# Designing a minibinder against an SCP2 domain

The target is an SCP2 sterol-binding domain-containing protein from Actinomycetota.

Target sequence: MTTGTSERRRSPAAAFFDDLAGRGCEPLLKNVSGTIRFDLDDGGRVEHWSVSIDEGDVAVSHSRARADAVIRLAKSTFEGMIGGRVNAMAATLRGELVAEGDLSLMTMFQRVFPGPAGT

Starting binder sequence: SLTLKEKFVYLSAIPNIGREGEEYVEQGLVSEDTAKKAKALAKEFYDNPKNPDGVLAKGMAEIKPEIDAFMAPAKN

The two are predicted to dock like this:
Amino acid sequence: MTTGTSERRRSPAAAFFDDLAGRGCEPLLKNVSGTIRFDLDDGGRVEHWSVSIDEGDVAVSHSRARADAVIRLAKSTFEGMIGGRVNAMAATLRGELVAEGDLSLMTMFQRVFPGPAGT
Amino acid sequence: SLTLKEKFVYLSAIPNIGREGEEYVEQGLVSEDTAKKAKALAKEFYDNPKNPDGVLAKGMAEIKPEIDAFMAPAKN
């Protein structure tokens, strides 16, 4: 019998960042260094997830410090993106996602998201 | 010329087309050659991210209609 309770963390967003940090080195980001911060709006409360990358070595914190790139969006939209239900480019075009800062950093990072759910 | 928002969107679309290329080919939306080009451009960018504008320019020159089609539901 599966033990879904331990895998039913309170937030899919938190699970995503925890998993990313738990890897230590992310091969998809090995050519990447910089800090990207996700500001996730949860009903008026903003969660800050700061992702620091040093040639693929990933660390995550809740820092509000300046980053090389900042992505701002609703937490529900972000969770749709990590679940493959929301296309990040589409959200950006609709103004649901605001991206500022280092273009290469933001684009390189998007590779760690799953693709759109075809199923 | 493209704004930062537009550059981010188009540059991000290329790896998505490459990832979904087999399904797009099955649906008749892109050729196999186009899907391979998108995958190759994505690899070029991820191998050398210091030149995002160069990869974007190649994508616009080689597969822009396919990028636009991929993005069409989002733009409208």
């Amino acid at each position: 019998m599966t033990t879904g309770t331990s895998e039913r963390r309170r937030s899919p967003a938190a699970a995503f960042f925890d998993d990313l940090a738990g890897r230590g080195c992310e091969p998809l980001l090995k050519n990447v260094s910089g800090t990207i911060r996700f500001d996730l709006d949860d009903g008026g409360r903003v969660e800050h997830w700061s992702v620091s990358i040093d040639e693929g070595d990933v660390a995550v914190s809740h820092s509000r410090a300046r980053a090389d790139a900042v992505i701002r969006l609703a937490k529900s939209t972000f969770e749709g993106m990590i679940g493959g239900r929301v296309n990040a480019m589409a959200a950006t075009l609709r103004g649901e996602l605001v991206a500022e800062g280092d273009l290469s950093l933001m684009t390189m990072f998007q590779r760690v998201f799953p693709g759109p759910a075809g199923t | 010329s493209l704004t930062l928002k537009e550059k981010f969107v188009y540059l991000s679309a290329i790896p998505n087309i490459g990832r979904e290329g087999e399904e797009y080919v099955e649906q008749g939306l892109v050729s196999e050659d186009t899907a391979k080009k998108a995958k190759a451009l994505a690899k070029e960018f991820y191998d050398n991210p210091k030149n995002p504008d160069g990869v974007l320019a190649k994508g616009m020159a080689e597969i822009k209609p396919e990028i636009d089609a991929f993005m069409a539901p989002a733009k409208n």

Every structure and binding outcome here is a computer prediction, not a measurement.

## The binder's first helix

Modelling p.Asn16Lys suggests essentially unchanged binding to the target. In the starting design, our template, Asn16 rests against the target's Met89, while the longer lysine reaches the target's Pro116 instead. One contact seems to be traded for another, and the template stays as it is.

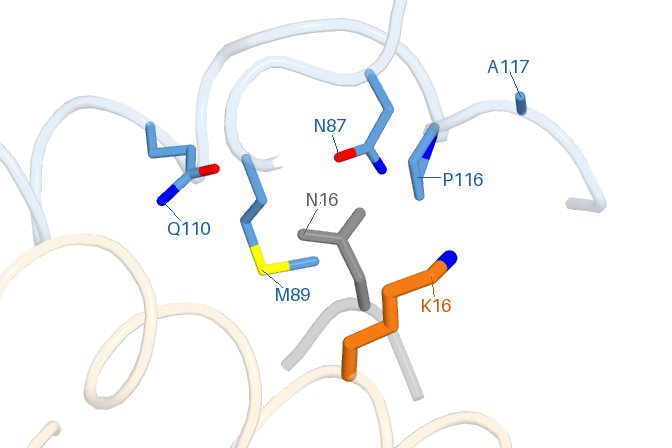
The p.Asn16Lys replacement near target Asn87, Met89, Gln110 and Pro116, with the old side chain gray, the new one orange and target residues blue. Each close-up shows one of several predicted models, with close polar atoms joined by dashes; a bond that most other predictions lack is treated as absent in the text.

The next mutant combines p.Lys7Val and p.Phe8Ser, and the predicted effect on binding is strongly unfavorable. In the template, Lys7 lies against target Leu103, and Phe8 sits among target Thr92, Ala99, Leu103 and Met106. The model cannot place the mutant reliably. Serine would leave that largely hydrophobic patch poorly filled, which is the likelier cause, but the two replacements cannot be separated.

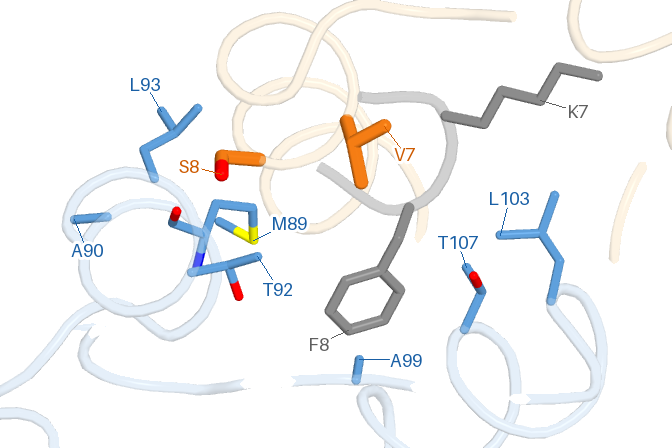
The p.Lys7Val and p.Phe8Ser mutant laid onto the template's pose, with target Thr92, Leu93, Ala99 and Leu103.

The p.Leu11Arg mutant probably binds the target far worse. The binder's Leu11 nestles against target Leu103 and Thr107, and with arginine there, no dependable bound arrangement emerges. A long, charged side chain plausibly suits this nonpolar spot badly.

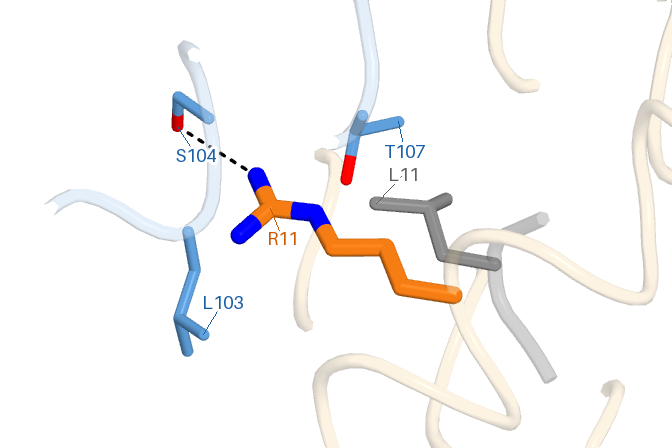
The p.Leu11Arg replacement beside target Leu103, Ser104 and Thr107.

## Positions across the three helices

My read of the prediction for p.Phe70Tyr is a loss in affinity. Phe70, on the binder's third helix, leans on target Met89. Tyrosine adds only a hydroxyl, yet the mutant's position on the target becomes uncertain. Burying that polar group without a partner could be costly, though there are no reliable new contacts to confirm it.

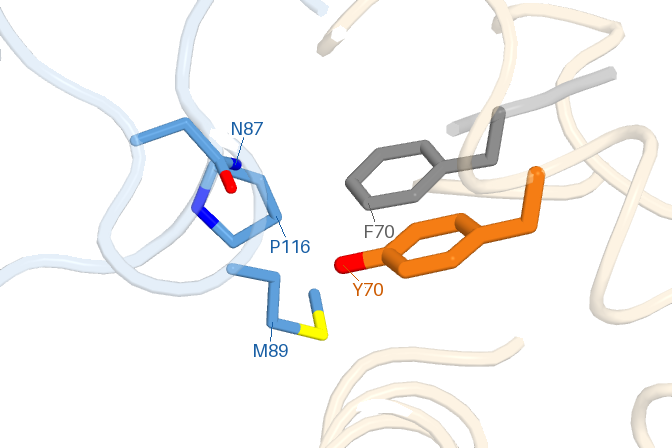
The p.Phe70Tyr replacement with target Asn87, Met89 and Pro116.

Swapped into the template together, p.Phe45His and p.Tyr46Val are predicted to impair binding. On the binder's second helix, Phe45 covers target Ser104, Thr107 and Met108. Tyr46 lies against target Met108 and Arg111, and its backbone hydrogen-bonds to target Asn31. The mutant yields no trustworthy complex. One replacement adds polarity and the other removes a ring, and either could weaken this broad contact.

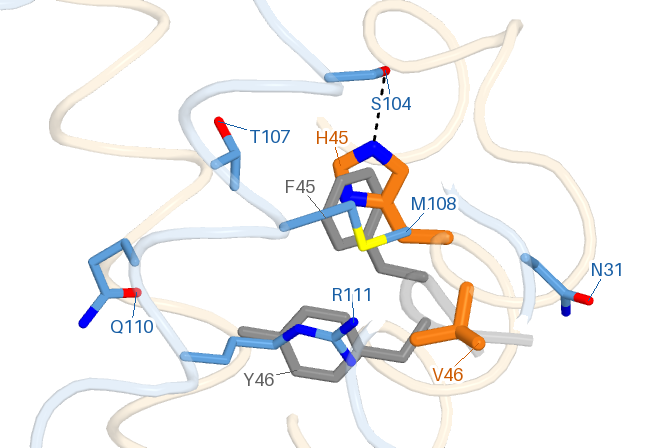
The p.Phe45His and p.Tyr46Val replacements with target Asn31, Ser104, Thr107, Met108 and Arg111.

Under p.Leu11Phe, the interface is expected to become much weaker. Where leucine fits against target Leu103 and Thr107, phenylalanine gives no convincing placement. Being hydrophobic is apparently not enough, and the rigid ring may be too bulky.

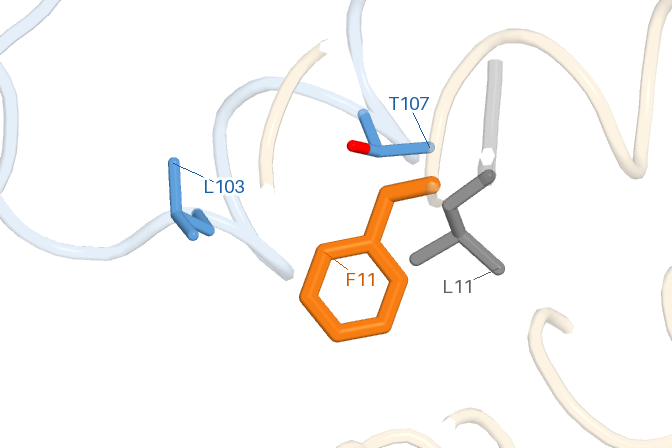
The p.Leu11Phe replacement next to target Leu103 and Thr107.

Modelling p.Leu11Asn suggests far poorer binding. Asparagine is close to leucine in size but offers a polar amide to target Leu103 and Thr107, and again the binder cannot be placed with confidence. Together, the three replacements imply that binder position 11 needs both leucine's shape and its nonpolar character.

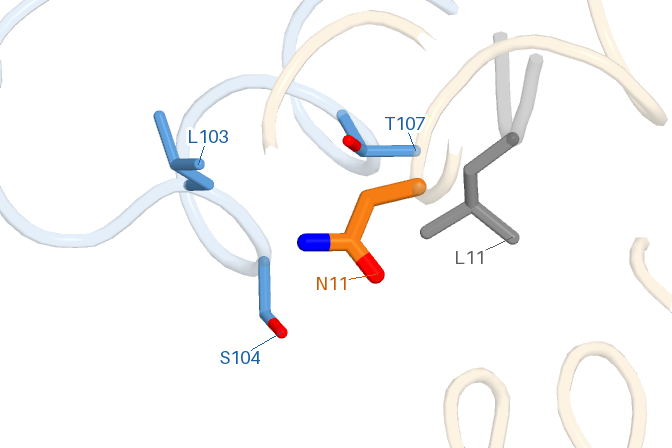
The p.Leu11Asn replacement beside target Leu103, Ser104 and Thr107.

For p.Thr34Val together with p.Gly54Ser, the computed call on binding is unfavorable. Neither binder residue, on the second and third helices respectively, touches the target consistently in the template, and the mutant's placement is unreliable. The contacts do not explain this, although an effect on the binder's own fold is possible.

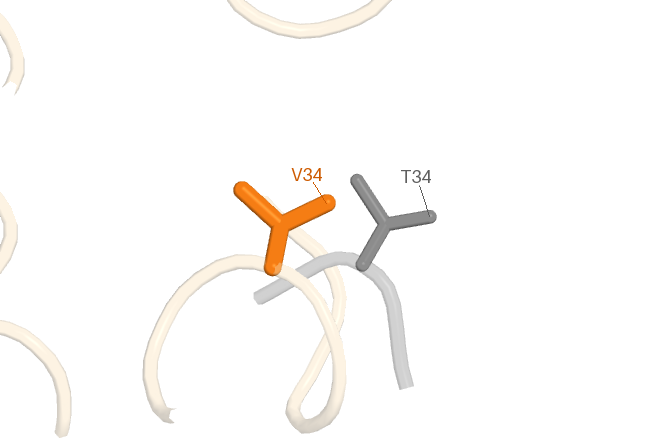
The p.Thr34Val replacement, with no target residue close enough to be drawn.

The p.Asp47His mutant probably binds worse. Asp47, late in the binder's second helix, only grazes target Asn31, and with histidine the model settles on no clear complex. So faint a contact hardly accounts for the result; the lost negative charge might matter.

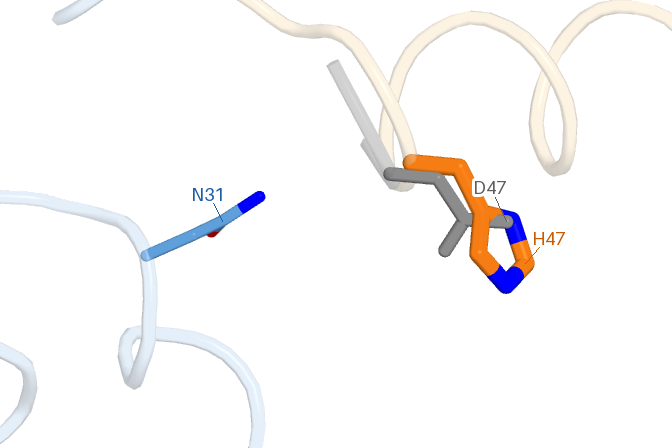
The p.Asp47His replacement near target Asn31.

For p.Met71Lys, I read the prediction as no real difference in affinity. Met71, on the binder's third helix, touches target Met89 and Leu93, and lysine keeps only Leu93, presumably through the hydrocarbon part of its side chain. Elsewhere, binder Ser12 gains a backbone hydrogen bond with target Gln110, while binder Tyr46 loses its bond to target Asn31. The starting design remains the template.

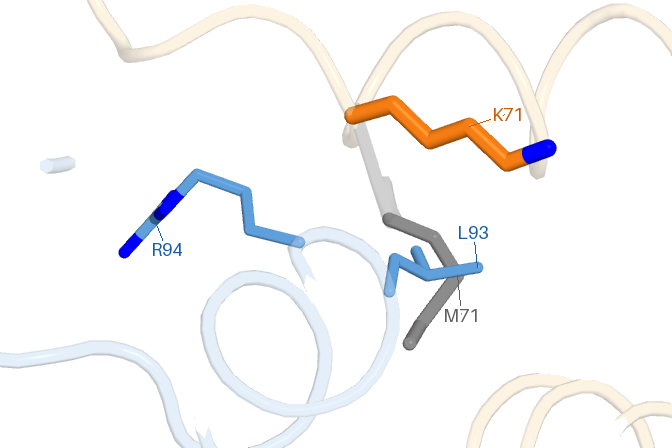
The p.Met71Lys replacement near target Leu93 and Arg94, with the old binder laid onto the new pose.

## The later turns of the first helix

Introduced together, p.Asn16Ala and p.Glu23Val leave predicted binding about the same. Alanine only brushes target Met89, which asparagine rested against, and binder position 23 has no lasting target contact before or after. The binder's third helix also loses contacts with target Met89, Ala90 and Leu93. With lysine tolerated too, binder position 16 appears undemanding in this template, which is kept.

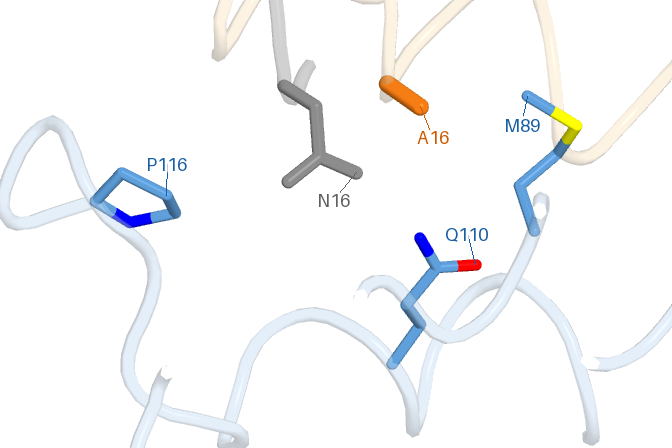
The p.Asn16Ala replacement with target Met89, Gln110 and Pro116.

Under p.Pro15Glu, the interface is expected to become much stronger. The binder's Pro15 scarcely reaches target Gln110, whereas glutamate lies along target Arg111 and forms a salt bridge with it. Binder Asn16 also gains a hydrogen bond to target Gln110, and binder Phe8 exchanges target Ala99 for Thr107.

Pairing opposite charges is the most direct explanation. Removing proline may help as well, since it cannot donate the backbone hydrogen bond that a regular helix uses. This mutant becomes the template.

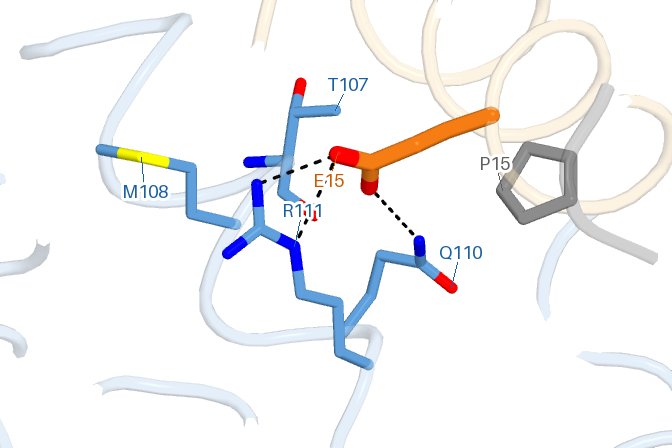
The p.Pro15Glu replacement with target Thr107, Met108, Gln110 and Arg111.

Modelling p.Glu20Asn with p.Lys43Asp suggests far better binding than that new template. Glu20 has no persistent target contact, but asparagine settles against Pro116 in a target loop. Position 43, on the binder's second helix, makes no stable contact with either side chain. Binder Phe8 gains contacts with target Thr92 and Ala99, and the hydrogen bond to target Gln110 now comes from binder Ser12 instead of Asn16.

The contact with the target loop may extend the interface, and aspartate could make the binder more attractive to target Arg111 from a distance. Neither replacement is tested alone, so neither can take the credit. Both join p.Pro15Glu in the template.

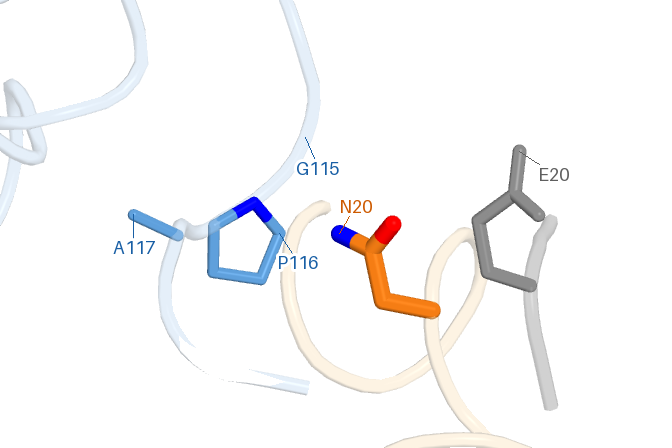
The p.Glu20Asn replacement beside target Gly115, Pro116 and Ala117.

## Around the target's Ser104 and Thr92

When p.Phe45Trp is evaluated for binding, the predicted effect is unfavorable. Tryptophan keeps phenylalanine's contacts with target Ser104, Thr107 and Met108, and adds a hydrogen bond to Ser104. However, binder Ala42 loses its backbone hydrogen bond with target Arg111, and binder Pro49 parts from target Asn31. The larger ring may displace its neighbors, at a cost that new hydrogen bonds do not repay.

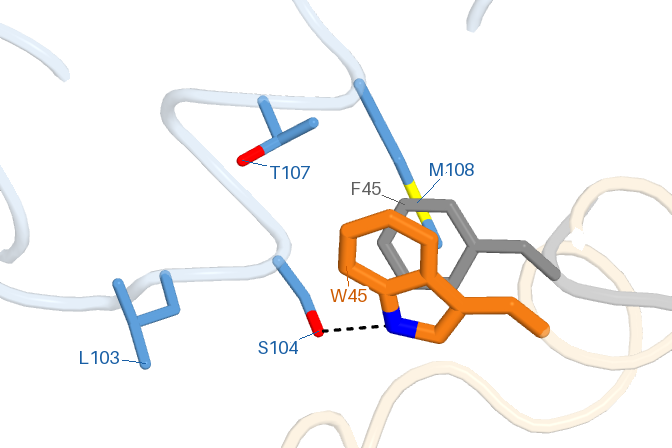
The p.Phe45Trp replacement against target Leu103, Ser104, Thr107 and Met108.

The p.Val9Ser mutant probably binds about as well as the template. On the binder's first helix, serine preserves valine's contacts with target Thr92 and Leu93, and also touches target Met89 and hydrogen-bonds to its backbone. Binder Phe8 slips away from target Thr92 and Ala99, so gains and losses may cancel. Valine stays.

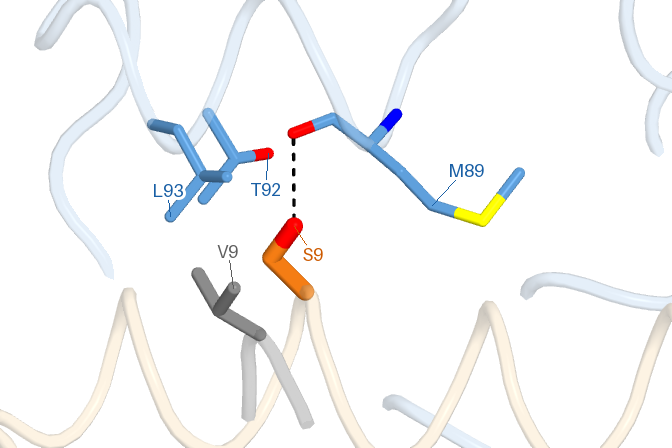
The p.Val9Ser replacement with target Met89, Thr92 and Leu93.

My reading of p.Ser12Glu is that predicted affinity hardly changes. The binder's Ser12 touches target Met89 and hydrogen-bonds to target Gln110. Glutamate lies against both and bonds to target Thr92 instead, while binder Arg19 loses its hold on target Arg111. This site seems to accommodate polar side chains of different lengths, and serine is retained.

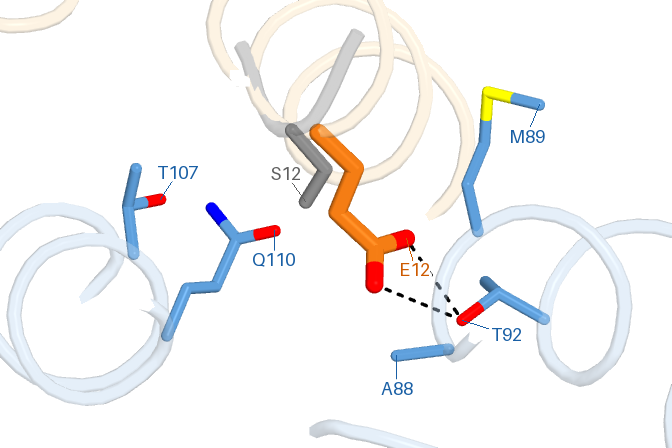
The p.Ser12Glu replacement among target Met89, Thr92, Thr107 and Gln110.

## The ends of the binder's helices

Placed in the template, p.Pro52Leu is predicted to impair binding severely. Leucine touches the same target residues as proline, Leu103 and Ser104. Binder Leu4 loses target Met106 and binder Arg19 loses target Arg111, but the latter also happens with p.Ser12Glu without apparent harm. The contacts therefore explain little. Proline's rigidity may set the start of the binder's third helix and the loop before it.

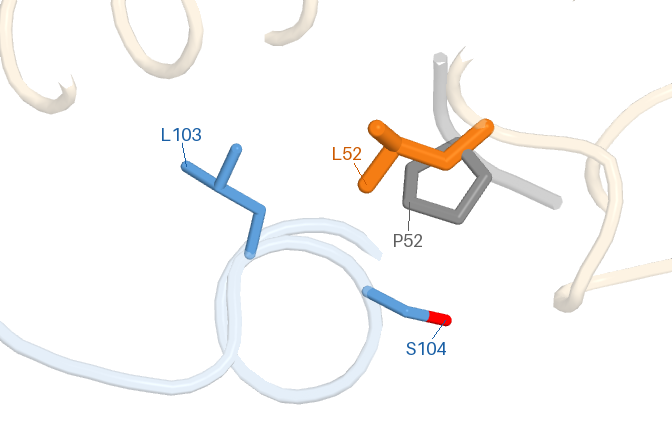
The p.Pro52Leu replacement beside target Leu103 and Ser104.

With p.Leu4Gln and p.Tyr46Glu, the interface is expected to become weaker. The binder's Leu4 fits against target Glu100, Leu103 and Met106, and glutamine gives these up for a hydrogen bond to the backbone of target Gly101. Binder Tyr46 by now lies against target Leu28 and Arg111 and bonds to the backbone of target Pro27. Glutamate loses those contacts, but forms a salt bridge with Arg111 and still hydrogen-bonds to target Asn31. Polar bonds seem a poor exchange for close packing here, though the loss cannot be assigned to either site.

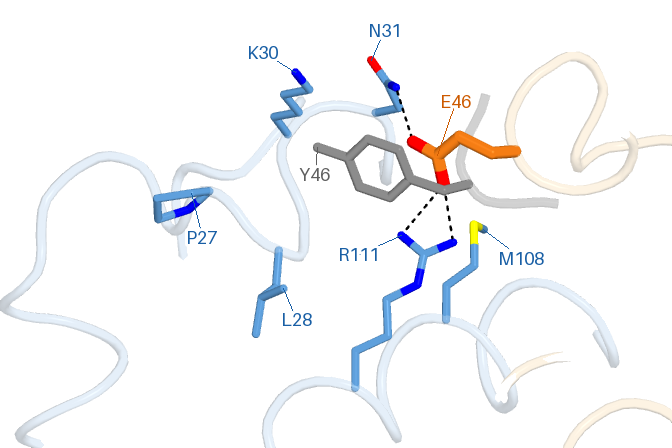
The p.Tyr46Glu replacement with target Pro27, Leu28, Asn31, Met108 and Arg111.

Modelling p.Leu4Tyr with p.Pro49Ser suggests much poorer binding. Tyrosine keeps leucine's three target partners and adds contact with target Gly101, including a hydrogen bond to its backbone. In the loop after the binder's second helix, serine keeps proline's contact with target Met108 and its backbone bond to target Ser104, but loses target Asn31. Binder Pro52 also leaves target Leu103. Crowding by tyrosine or a looser loop could be responsible, and this mutant cannot distinguish them.

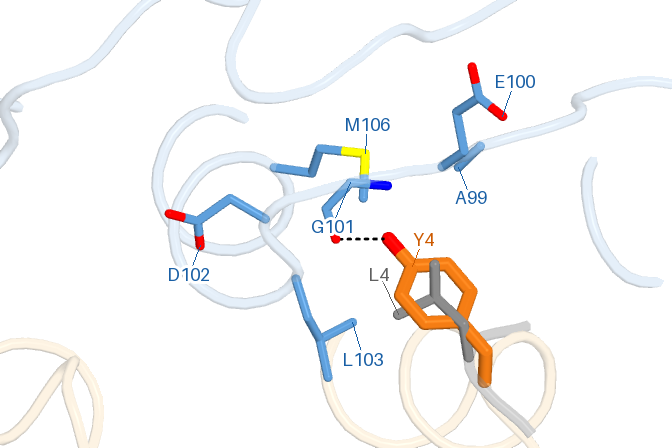
The p.Leu4Tyr replacement with target Glu100, Gly101, Leu103 and Met106.

## What the target asks of a binder

The best design carries p.Pro15Glu, p.Glu20Asn and p.Lys43Asp. It is predicted to bind far better than the starting design, with a confidently modelled interface.

Final binder sequence: SLTLKEKFVYLSAIENIGRNGEEYVEQGLVSEDTAKKAKALADEFYDNPKNPDGVLAKGMAEIKPEIDAFMAPAKN

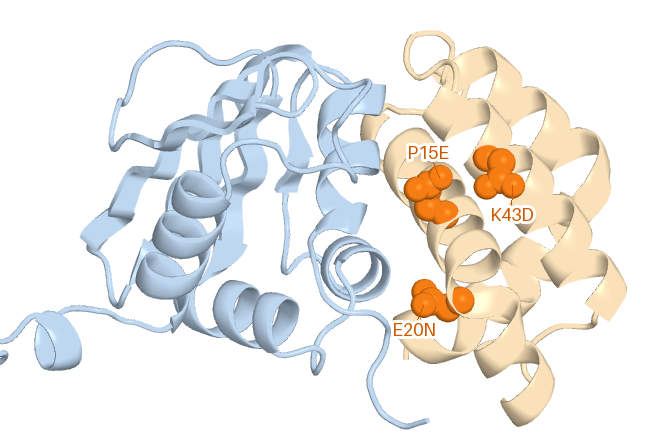
The whole final complex, with the target pale blue, the binder pale orange and the side chains that differ from the start as orange spheres.

The predictions favor a closely fitted nonpolar center, with binder Leu4, Phe8 and Leu11 around target Leu103. Position 11 rejects charged, polar and aromatic substitutes, while the evidence for positions 4 and 8 comes only from paired replacements. They also favor phenylalanine at binder position 45, over target Thr107 and Met108, and at position 70, against target Met89. Binder Pro52 is worth keeping, as, less certainly, are Tyr46 and Pro49.

Beside this center, the predictions favor glutamate at binder position 15 to meet target Arg111, and the combination of binder Asn20, against target Pro116, with Asp43. Binder positions 9, 12, 16 and 71 tolerate the replacements tried, without a clear gain.

They argue against enlarging the central side chains or making them polar, and against assuming that residues with little target contact are free to change. An added hydrogen bond or salt bridge looks useful only when the surrounding fit survives.